# A minibinder on a sulfur carrier protein, mutation by mutation

The starting design is a 91-residue helical minibinder that rests its second and third helices, and the loop between them, against its target: the molybdopterin synthase sulfur carrier subunit from Acidobacteriota. All structures and binding effects described here come from computer modelling rather than measurement.

Target: MRTNEKPTSISILFFGATADAVGKREIEIDLVDGATVGGVLEQLKQANPGLGKHKLLFALNEVYVERETEIKEGDTLAVFTAVSGG

Starting design: SVEELKRHARKALAILRRARREMIRRGIPLDEEFWNLMGGLREIIESTTYDEDMMRRYLRIRLNQQKAILRRAGLEEELREVEELFRAVSQ

The two are predicted to dock like this:
Amino acid sequence: MRTNEKPTSISILFFGATADAVGKREIEIDLVDGATVGGVLEQLKQANPGLGKHKLLFALNEVYVERETEIKEGDTLAVFTAVSGG
Amino acid sequence: SVEELKRHARKALAILRRARREMIRRGIPLDEEFWNLMGGLREIIESTTYDEDMMRRYLRIRLNQQKAILRRAGLEEELREVEELFRAVSQ
């Protein structure tokens, strides 16, 4: 049983080929204190090996950020691929 | 609506194409991030699978990326146009 004392989840949105690799467009995961975007991305790749076939891009709360950016309760992380424009 | 969001994405793509011409003229390299943005805007325009909420979120992400690219390139007129689109999409 999960007993949340106030929370600690984030939403992950998958766009394009990453949604296909995961089989879902949106998931919710529990947040570990001090987690960074890079740490969450590694967790996602371990749970969904098909993601490792893509060069991943990401945005936190709709803003492009670095992997070292800390993720906080209630954040939304968007994951998508580096696709050719041409 | 989805159609309105696609219209905004088409405007963003037109601005990006103008920015591309100016960046080439100034000798500013077009890198992987630039081409990824162009592909992302096309994906929004051509999508048949995103609902309005998902499309709005993805478009906002891409417009934020576009603003960063334009700001870094010093393309202030194009940046102002994209900021206007961002506000429109956010309502």
């Amino acid at each position: 049983m999960r007993t949340n004392e106030k929370p600690t989840s984030i939403s992950i949105l998958f766009f394009g080929a990453t949604a296909d690799a995961v089989g879902k467009r949106e998931i919710e995961i529990d947040l570990v204190d001090g987690a960074t975007v890079g740490g969450v991305l590694e967790q996602l790749k371990q749970a969904n090996p098909g993601l490792g076939k893509h060069k991943l891009l990401f945005a936190l709360n709709e803003v492009y950020v670095e992997r070292e950016t800390e993720i906080k309760e209630g954040d939304t992380l968007a994951v998508f691929t580096a696709v050719s424009g041409g | 609506s989805v159609e309105e969001l696609k219209r905004h994405a088409r405007k963003a793509l037109a601005i990006l194409r103008r920015a591309r011409r100016e960046m080439i003229r100034r000798g500013i390299p077009l890198d992987e991030e630039f081409w990824n943005l162009m592909g992302g805007l096309r994906e929004i325009i051509e999508s048949t699978t995103y609902d309005e909420d998902m499309m709005r979120r993805y478009l906002r992400i891409r417009l934020n990326q576009q603003k960063a690219i334009l700001r870094r390139a010093g393309l202030e007129e194009e940046l102002r146009e994209v900021e206007e689109l961002f506000r429109a999409v956010s309502q």

Helix 3 of the binder lies across the target's strands. Met54, Tyr58, Ile61 and Arg62 cover a hydrophobic patch formed by target Phe15, Ala59 and Phe80. Beside it, binder Arg60 makes a salt bridge with target Glu62, while binder Asn64 hydrogen bonds to that glutamate's backbone.

In the binder's loop, Tyr50 rests on target Phe15 and hydrogen bonds to the backbone of target Gly16, and the Thr49 backbone bonds to target Arg25. On helix 2, Glu32 pairs with target Lys55, and Asn36 sits against target Leu57 and Ala82.

Each variant is built on the baseline, the best design so far, and compared with it.

## The target's tail and central strands

What does Arg42Gln do on helix 2 of the binder?

Result: Predicted affinity is about the same. The arginine only grazes Gly85 and Gly86 at the tip of the target's tail, and the neutral glutamine makes no lasting contact. The positive charge seems to contribute little here. The starting design remains the baseline.

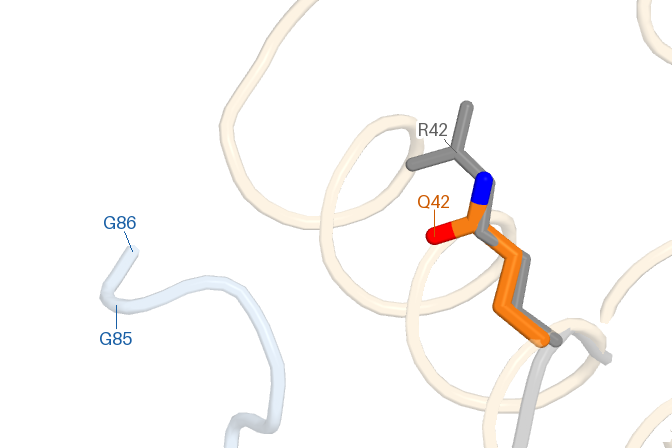
Arg42Gln beside target Gly85 and Gly86, with the old side chain in gray, the new one in orange and target residues in blue. Here and below, any dashes link polar atoms that lie close in one sampled model; a bond that most other predictions lack is treated as absent in the text.

How does the binder respond to Ile61Ala on helix 3?

Result: Predicted affinity falls sharply, and the mutation is dropped. Isoleucine nestles against target Ala59, Glu62 and Phe80, whereas the alanine variant cannot be placed on the target with confidence. Trimming a branched hydrophobic side chain to a methyl group probably leaves a gap in the middle of the interface.

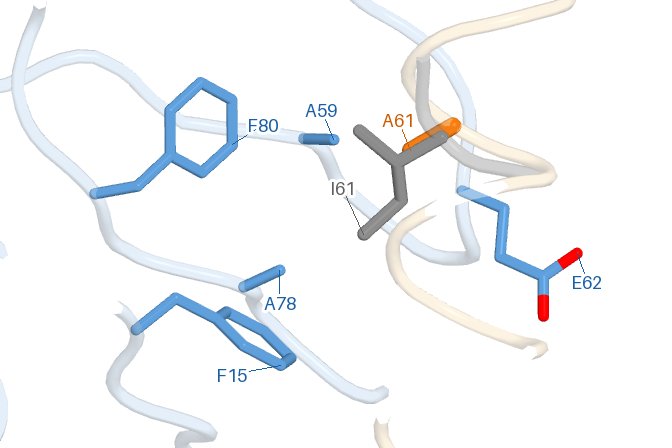
Ile61Ala with target Phe15, Ala59, Glu62, Ala78 and Phe80.

What about a ring near the target's tail, with Arg42His?

Result: The predicted effect is neutral, so the baseline stays. Histidine gives up arginine's faint contact with target Gly85 and Gly86 and finds no steady replacement. Glycines have no side chains to pack against, which may be why so little is at stake.

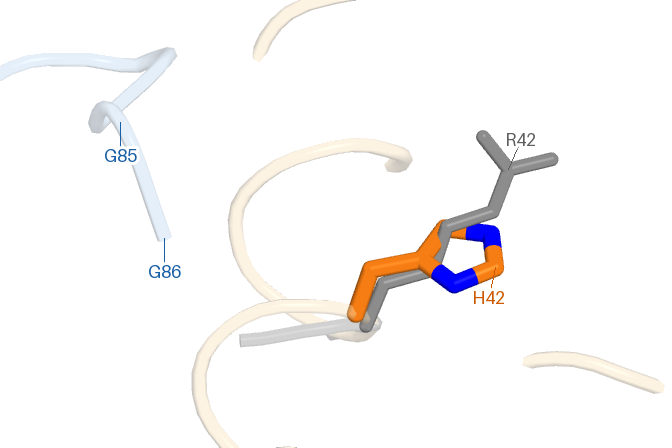
Arg42His near target Gly85 and Gly86.

What happens when Asn36Tyr, Met54Val and Arg60Phe come together?

Result: The variant scores far below the baseline and is set aside. Its position on the target is uncertain, and three sites are altered at once. In the baseline, Asn36 touches target Leu57 and Ala82 and bonds to the Thr81 backbone, Met54 reaches target Phe15 and Arg25, and Arg60 pairs with target Glu62. Crowding by tyrosine, valine's shorter reach or the missing charge could each be responsible.

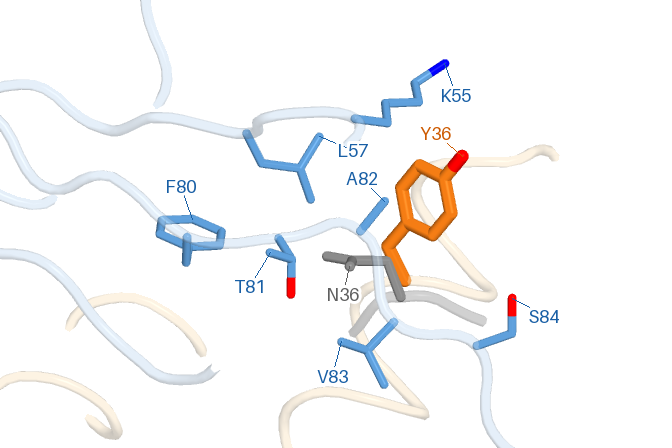
Asn36Tyr with target Lys55, Leu57 and the stretch from Phe80 to Ser84.

Does Arg42Lys, which preserves the positive charge, make a difference?

Result: Predicted affinity holds level, and the baseline is unchanged. Lysine brushes target Gly86, where arginine brushes both terminal glycines. With glutamine, histidine and lysine all faring alike, binder position 42 looks peripheral.

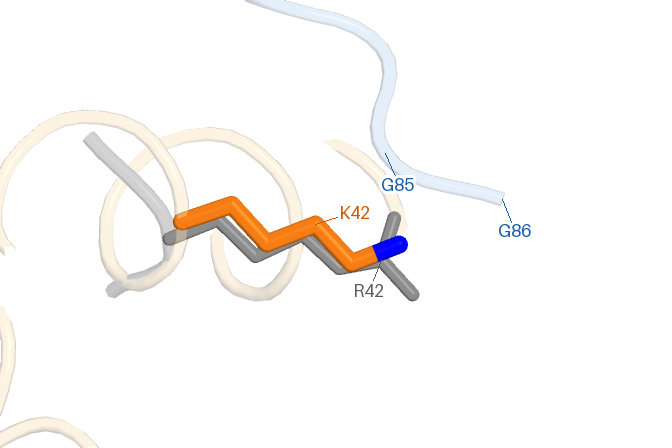
Arg42Lys next to target Gly85 and Gly86.

## Target Glu62 and the phenylalanine pair

What is the effect of Arg60Tyr alone?

Result: The predicted effect is strongly negative, and arginine stays. It both leans on target Glu62 and forms a salt bridge with it, while the tyrosine variant has no reliable binding position. Tyrosine offers bulk and a hydroxyl but no positive charge, which suggests that the ion pair matters.

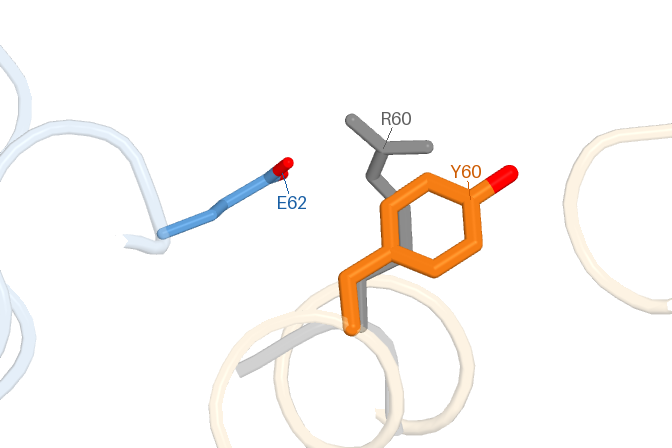
Arg60Tyr facing target Glu62.

How does Arg60Tyr fare alongside Glu32Gly and Glu43Trp?

Result: Predicted affinity is much lower than the baseline's, so none of the three is kept. The model cannot settle on an arrangement for this complex. Glycine removes the binder's partner for target Lys55 and may loosen helix 2, and tryptophan adds bulk where Glu43 only skims target Gly16. Since Arg60Tyr causes a large predicted drop by itself, this variant says little about the other two mutations.

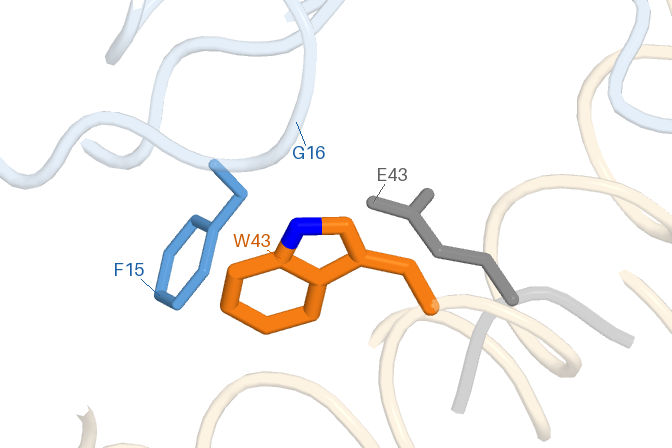
Glu43Trp near target Phe15 and Gly16.

What follows from removing a hydroxyl on helix 3 with Tyr58Phe?

Result: The variant scores about even with the baseline and does not replace it. Phenylalanine sits against target Phe15 and Phe80 just as tyrosine does, so the ring appears to do the work. Elsewhere, binder Asn36 slips off target Leu57, with no evident net cost.

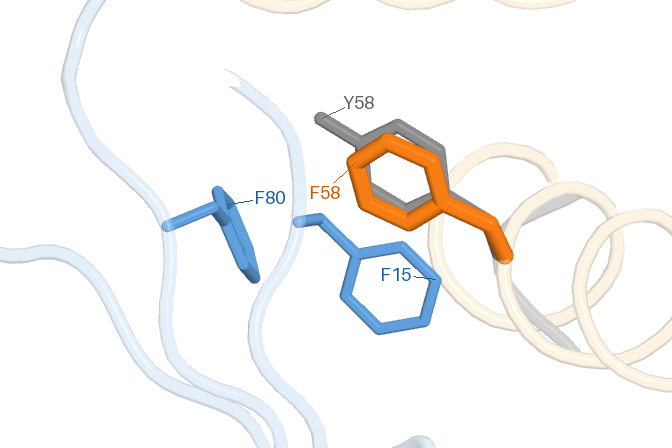
Tyr58Phe with target Phe15 and Phe80.

What does a charge reversal, Arg60Glu, do?

Result: It is expected to hurt binding badly and is discarded. Glutamate replaces the salt-bridge partner of target Glu62 with a like charge, and the binder no longer docks convincingly. Repulsion may contribute, but neutral tyrosine also fares poorly, so the shared explanation is probably the loss of arginine's long, positive side chain.

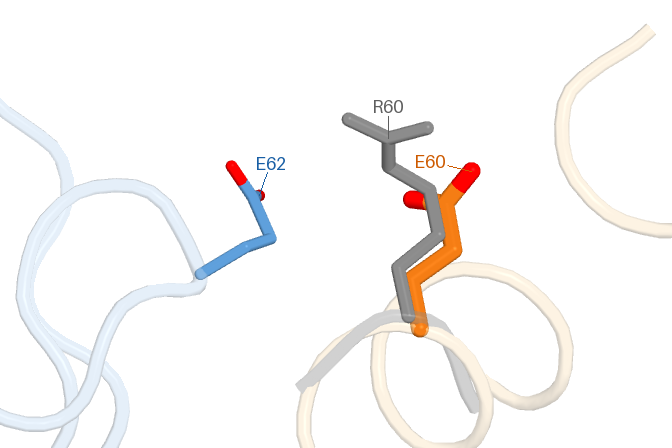
Arg60Glu opposite target Glu62.

## The contact faces of helices 2 and 3

How do Asn36Ile, Gly39Ser and Glu43Leu work together on helix 2?

Result: Predicted affinity falls, and the baseline stands. Isoleucine retains the packing against target Leu57 and Ala82, but its side chain cannot make asparagine's hydrogen bond to the target Thr81 backbone. Serine loses glycine's light touch on target Ser84 and Gly85, while leucine skims target Gly16 much as glutamate does. The missing bond or the added bulk at position 39 might explain the drop, but the variant does not separate them.

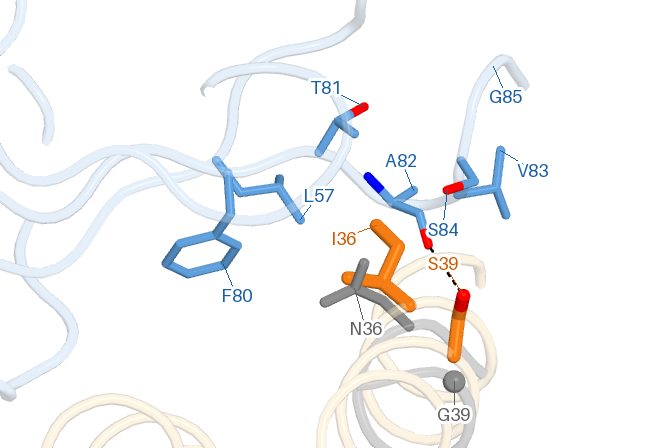
Asn36Ile and Gly39Ser with target Leu57 and the stretch from Phe80 to Gly85.

What happens when Tyr58Val puts a branched side chain in place of the ring?

Result: Predicted affinity falls steeply, so tyrosine stays. Its ring spans target Phe15 and Phe80, and with valine the model finds no dependable fit. Given that phenylalanine is tolerated, hydrophobicity alone seems insufficient: this spot probably needs the reach and flat face of an aromatic ring.

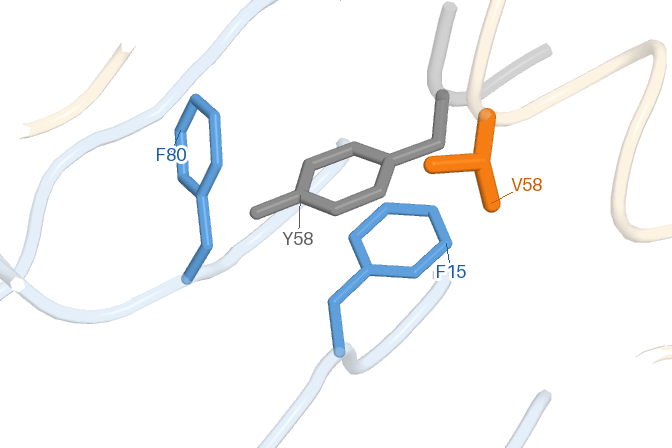
Tyr58Val with target Phe15 and Phe80.

What does Gly39Val do as a single mutation?

Result: The variant scores below the baseline and is not kept. Glycine lies just within reach of target Ser84 and Gly85, but valine, though larger, makes no steady contact. A side chain here may push the target's tail away, which would also fit the serine variant.

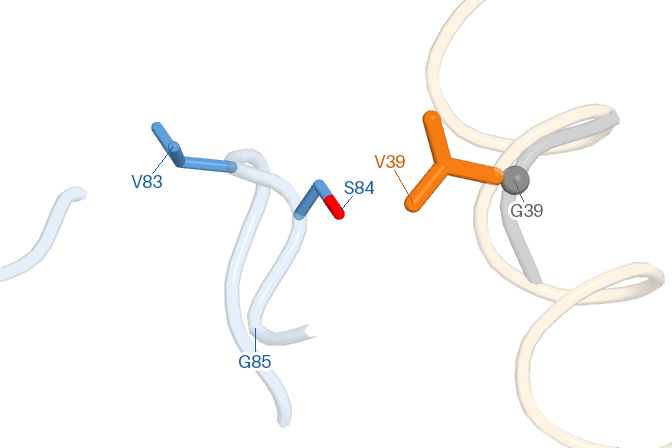
Gly39Val beside target Val83, Ser84 and Gly85.

What comes of Glu3Pro, Trp35Gln and Gln65Ala, one on each of helices 1, 2 and 3?

Result: Predicted affinity rises substantially, and this variant becomes the baseline. None of the three original residues holds a steady contact with the target, and Pro3 does not either. Gln35, however, makes a backbone-to-backbone hydrogen bond with target Gly85, and Ala65 packs against target Tyr64. That tyrosine also gains packing from binder Ile61 and a hydrogen bond from binder Arg62, while binder Asn36 loses its bond to target Thr81.

One plausible reading is that the small alanine lets helix 3 settle against the tyrosine. Because the mutations arrive together, none can claim the gain alone.

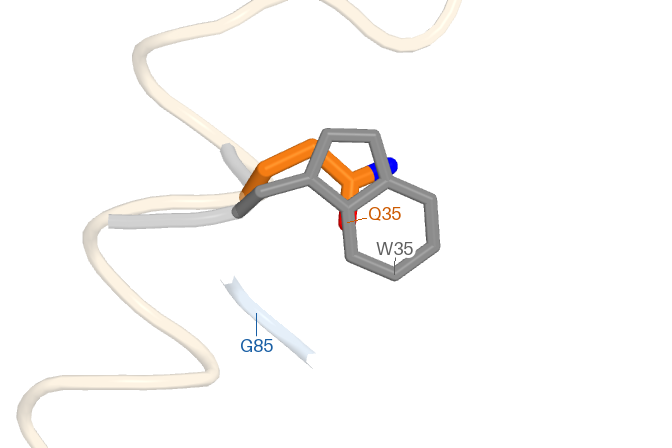
Trp35Gln near target Gly85.

On this new baseline, what does Arg62Trp do in helix 3?

Result: Predicted affinity is higher, and the mutation is carried forward into the baseline. Arginine rests on target Phe80 and hydrogen bonds to target Tyr64. Tryptophan keeps only the Phe80 contact, and binder Ile61 also loses touch with the tyrosine, so the contacts alone do not explain the gain. The broad indole ring may cover this hydrophobic surface better than a flexible, charged side chain.

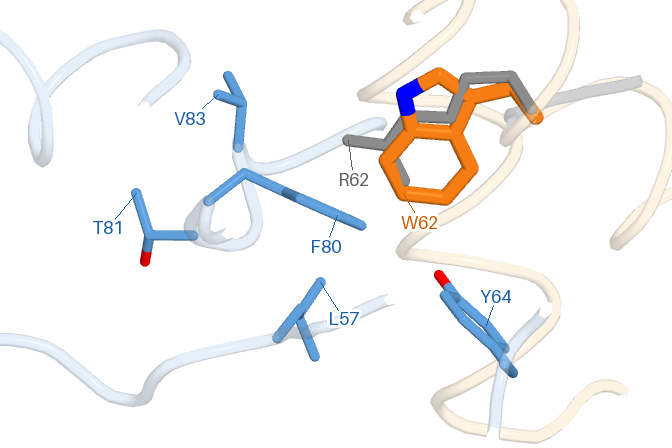
Arg62Trp with target Leu57, Tyr64, Phe80, Thr81 and Val83.

## Helix 2, the binder's loop and the hydrophobic patch

How does the binder take Gln35Leu, Asn36Ser and Tyr50Leu?

Result: The predicted effect is large and negative, leaving the baseline in place. In that baseline, Gln35 only grazes target Val83 and Gly86, Asn36 rests on target Leu57, and Tyr50 packs against target Phe15 while bonding to the Gly16 backbone. The variant's placement is unresolved. Leucine at position 50 has neither ring nor hydroxyl, making it a reasonable suspect, but the helix 2 mutations may share the cost.

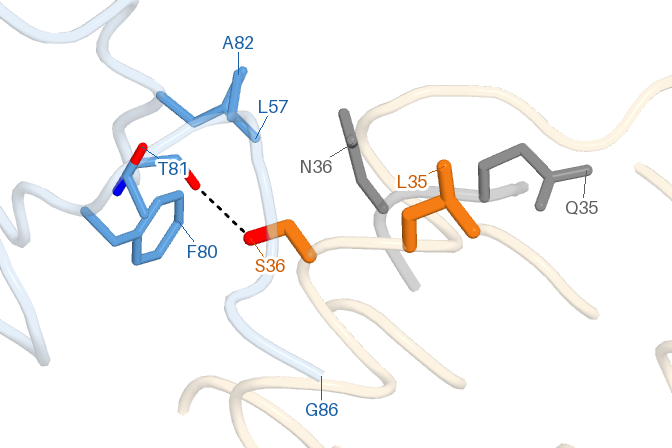
Asn36Ser and Gln35Leu with target Leu57, Phe80, Thr81, Ala82 and Gly86.

What do Gly39Asn, Tyr50Phe and Ile61Val do in combination?

Result: The variant scores far below the baseline and is not adopted. No trustworthy complex emerges, so the explanation rests on the old contacts. Asparagine adds bulk where glycine lightly touches target Val83, phenylalanine lacks the hydroxyl for bonding to target Gly16, and valine shortens the side chain lying against target Ala59, Glu62 and Phe80. These concerns echo earlier variants, though their separate effects are unknown.

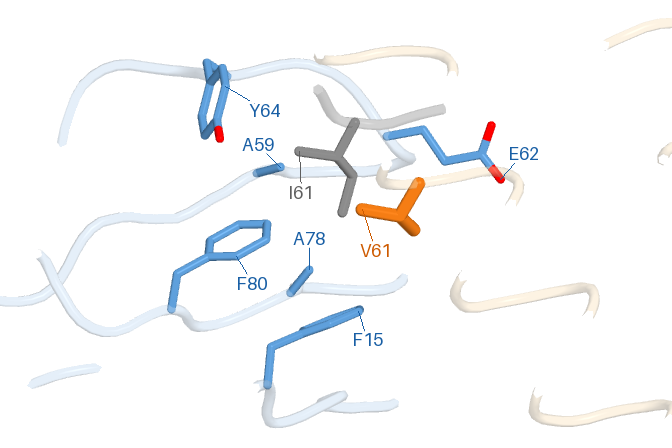
Ile61Val with target Phe15, Ala59, Glu62, Tyr64, Ala78 and Phe80.

## What this target asks of a binder

The best design carries Glu3Pro, Trp35Gln, Gln65Ala and Arg62Trp. Its predicted affinity is far higher than the starting design's, and its interface is modelled with confidence.

Best design: SVPELKRHARKALAILRRARREMIRRGIPLDEEFQNLMGGLREIIESTTYDEDMMRRYLRIWLNAQKAILRRAGLEEELREVEELFRAVSQ

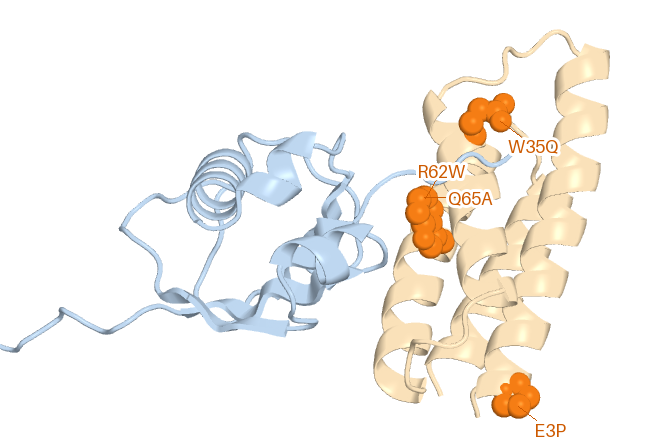
The whole final complex, with the target in pale blue, the binder in pale orange and the side chains that differ from the start as orange spheres.

Above all, the predictions favor thorough coverage of the target's Phe15, Ala59 and Phe80 patch by helix 3. That means an aromatic ring at binder position 58, either tyrosine or phenylalanine, with isoleucine at 61 and tryptophan at 62. Next to the patch, they favor arginine at 60 to pair with target Glu62. A small alanine at 65 fits against target Tyr64, although its benefit is seen only together with Pro3 and Gln35.

Around this core, the best model retains binder Glu32 paired with target Lys55, Asn36 on target Leu57, and Met54 and Tyr50 on target Phe15. It also keeps the hydrogen bonds from binder Thr49, Tyr50 and Asn64. None of these positions is mutated alone, so their individual importance is less certain.

Binder position 42 accepts several polar side chains with no predicted gain. What the predictions disfavor is shrinking the side chains at 58 or 61, removing or reversing the charge at 60, and adding bulk at Gly39 beside the target's tail.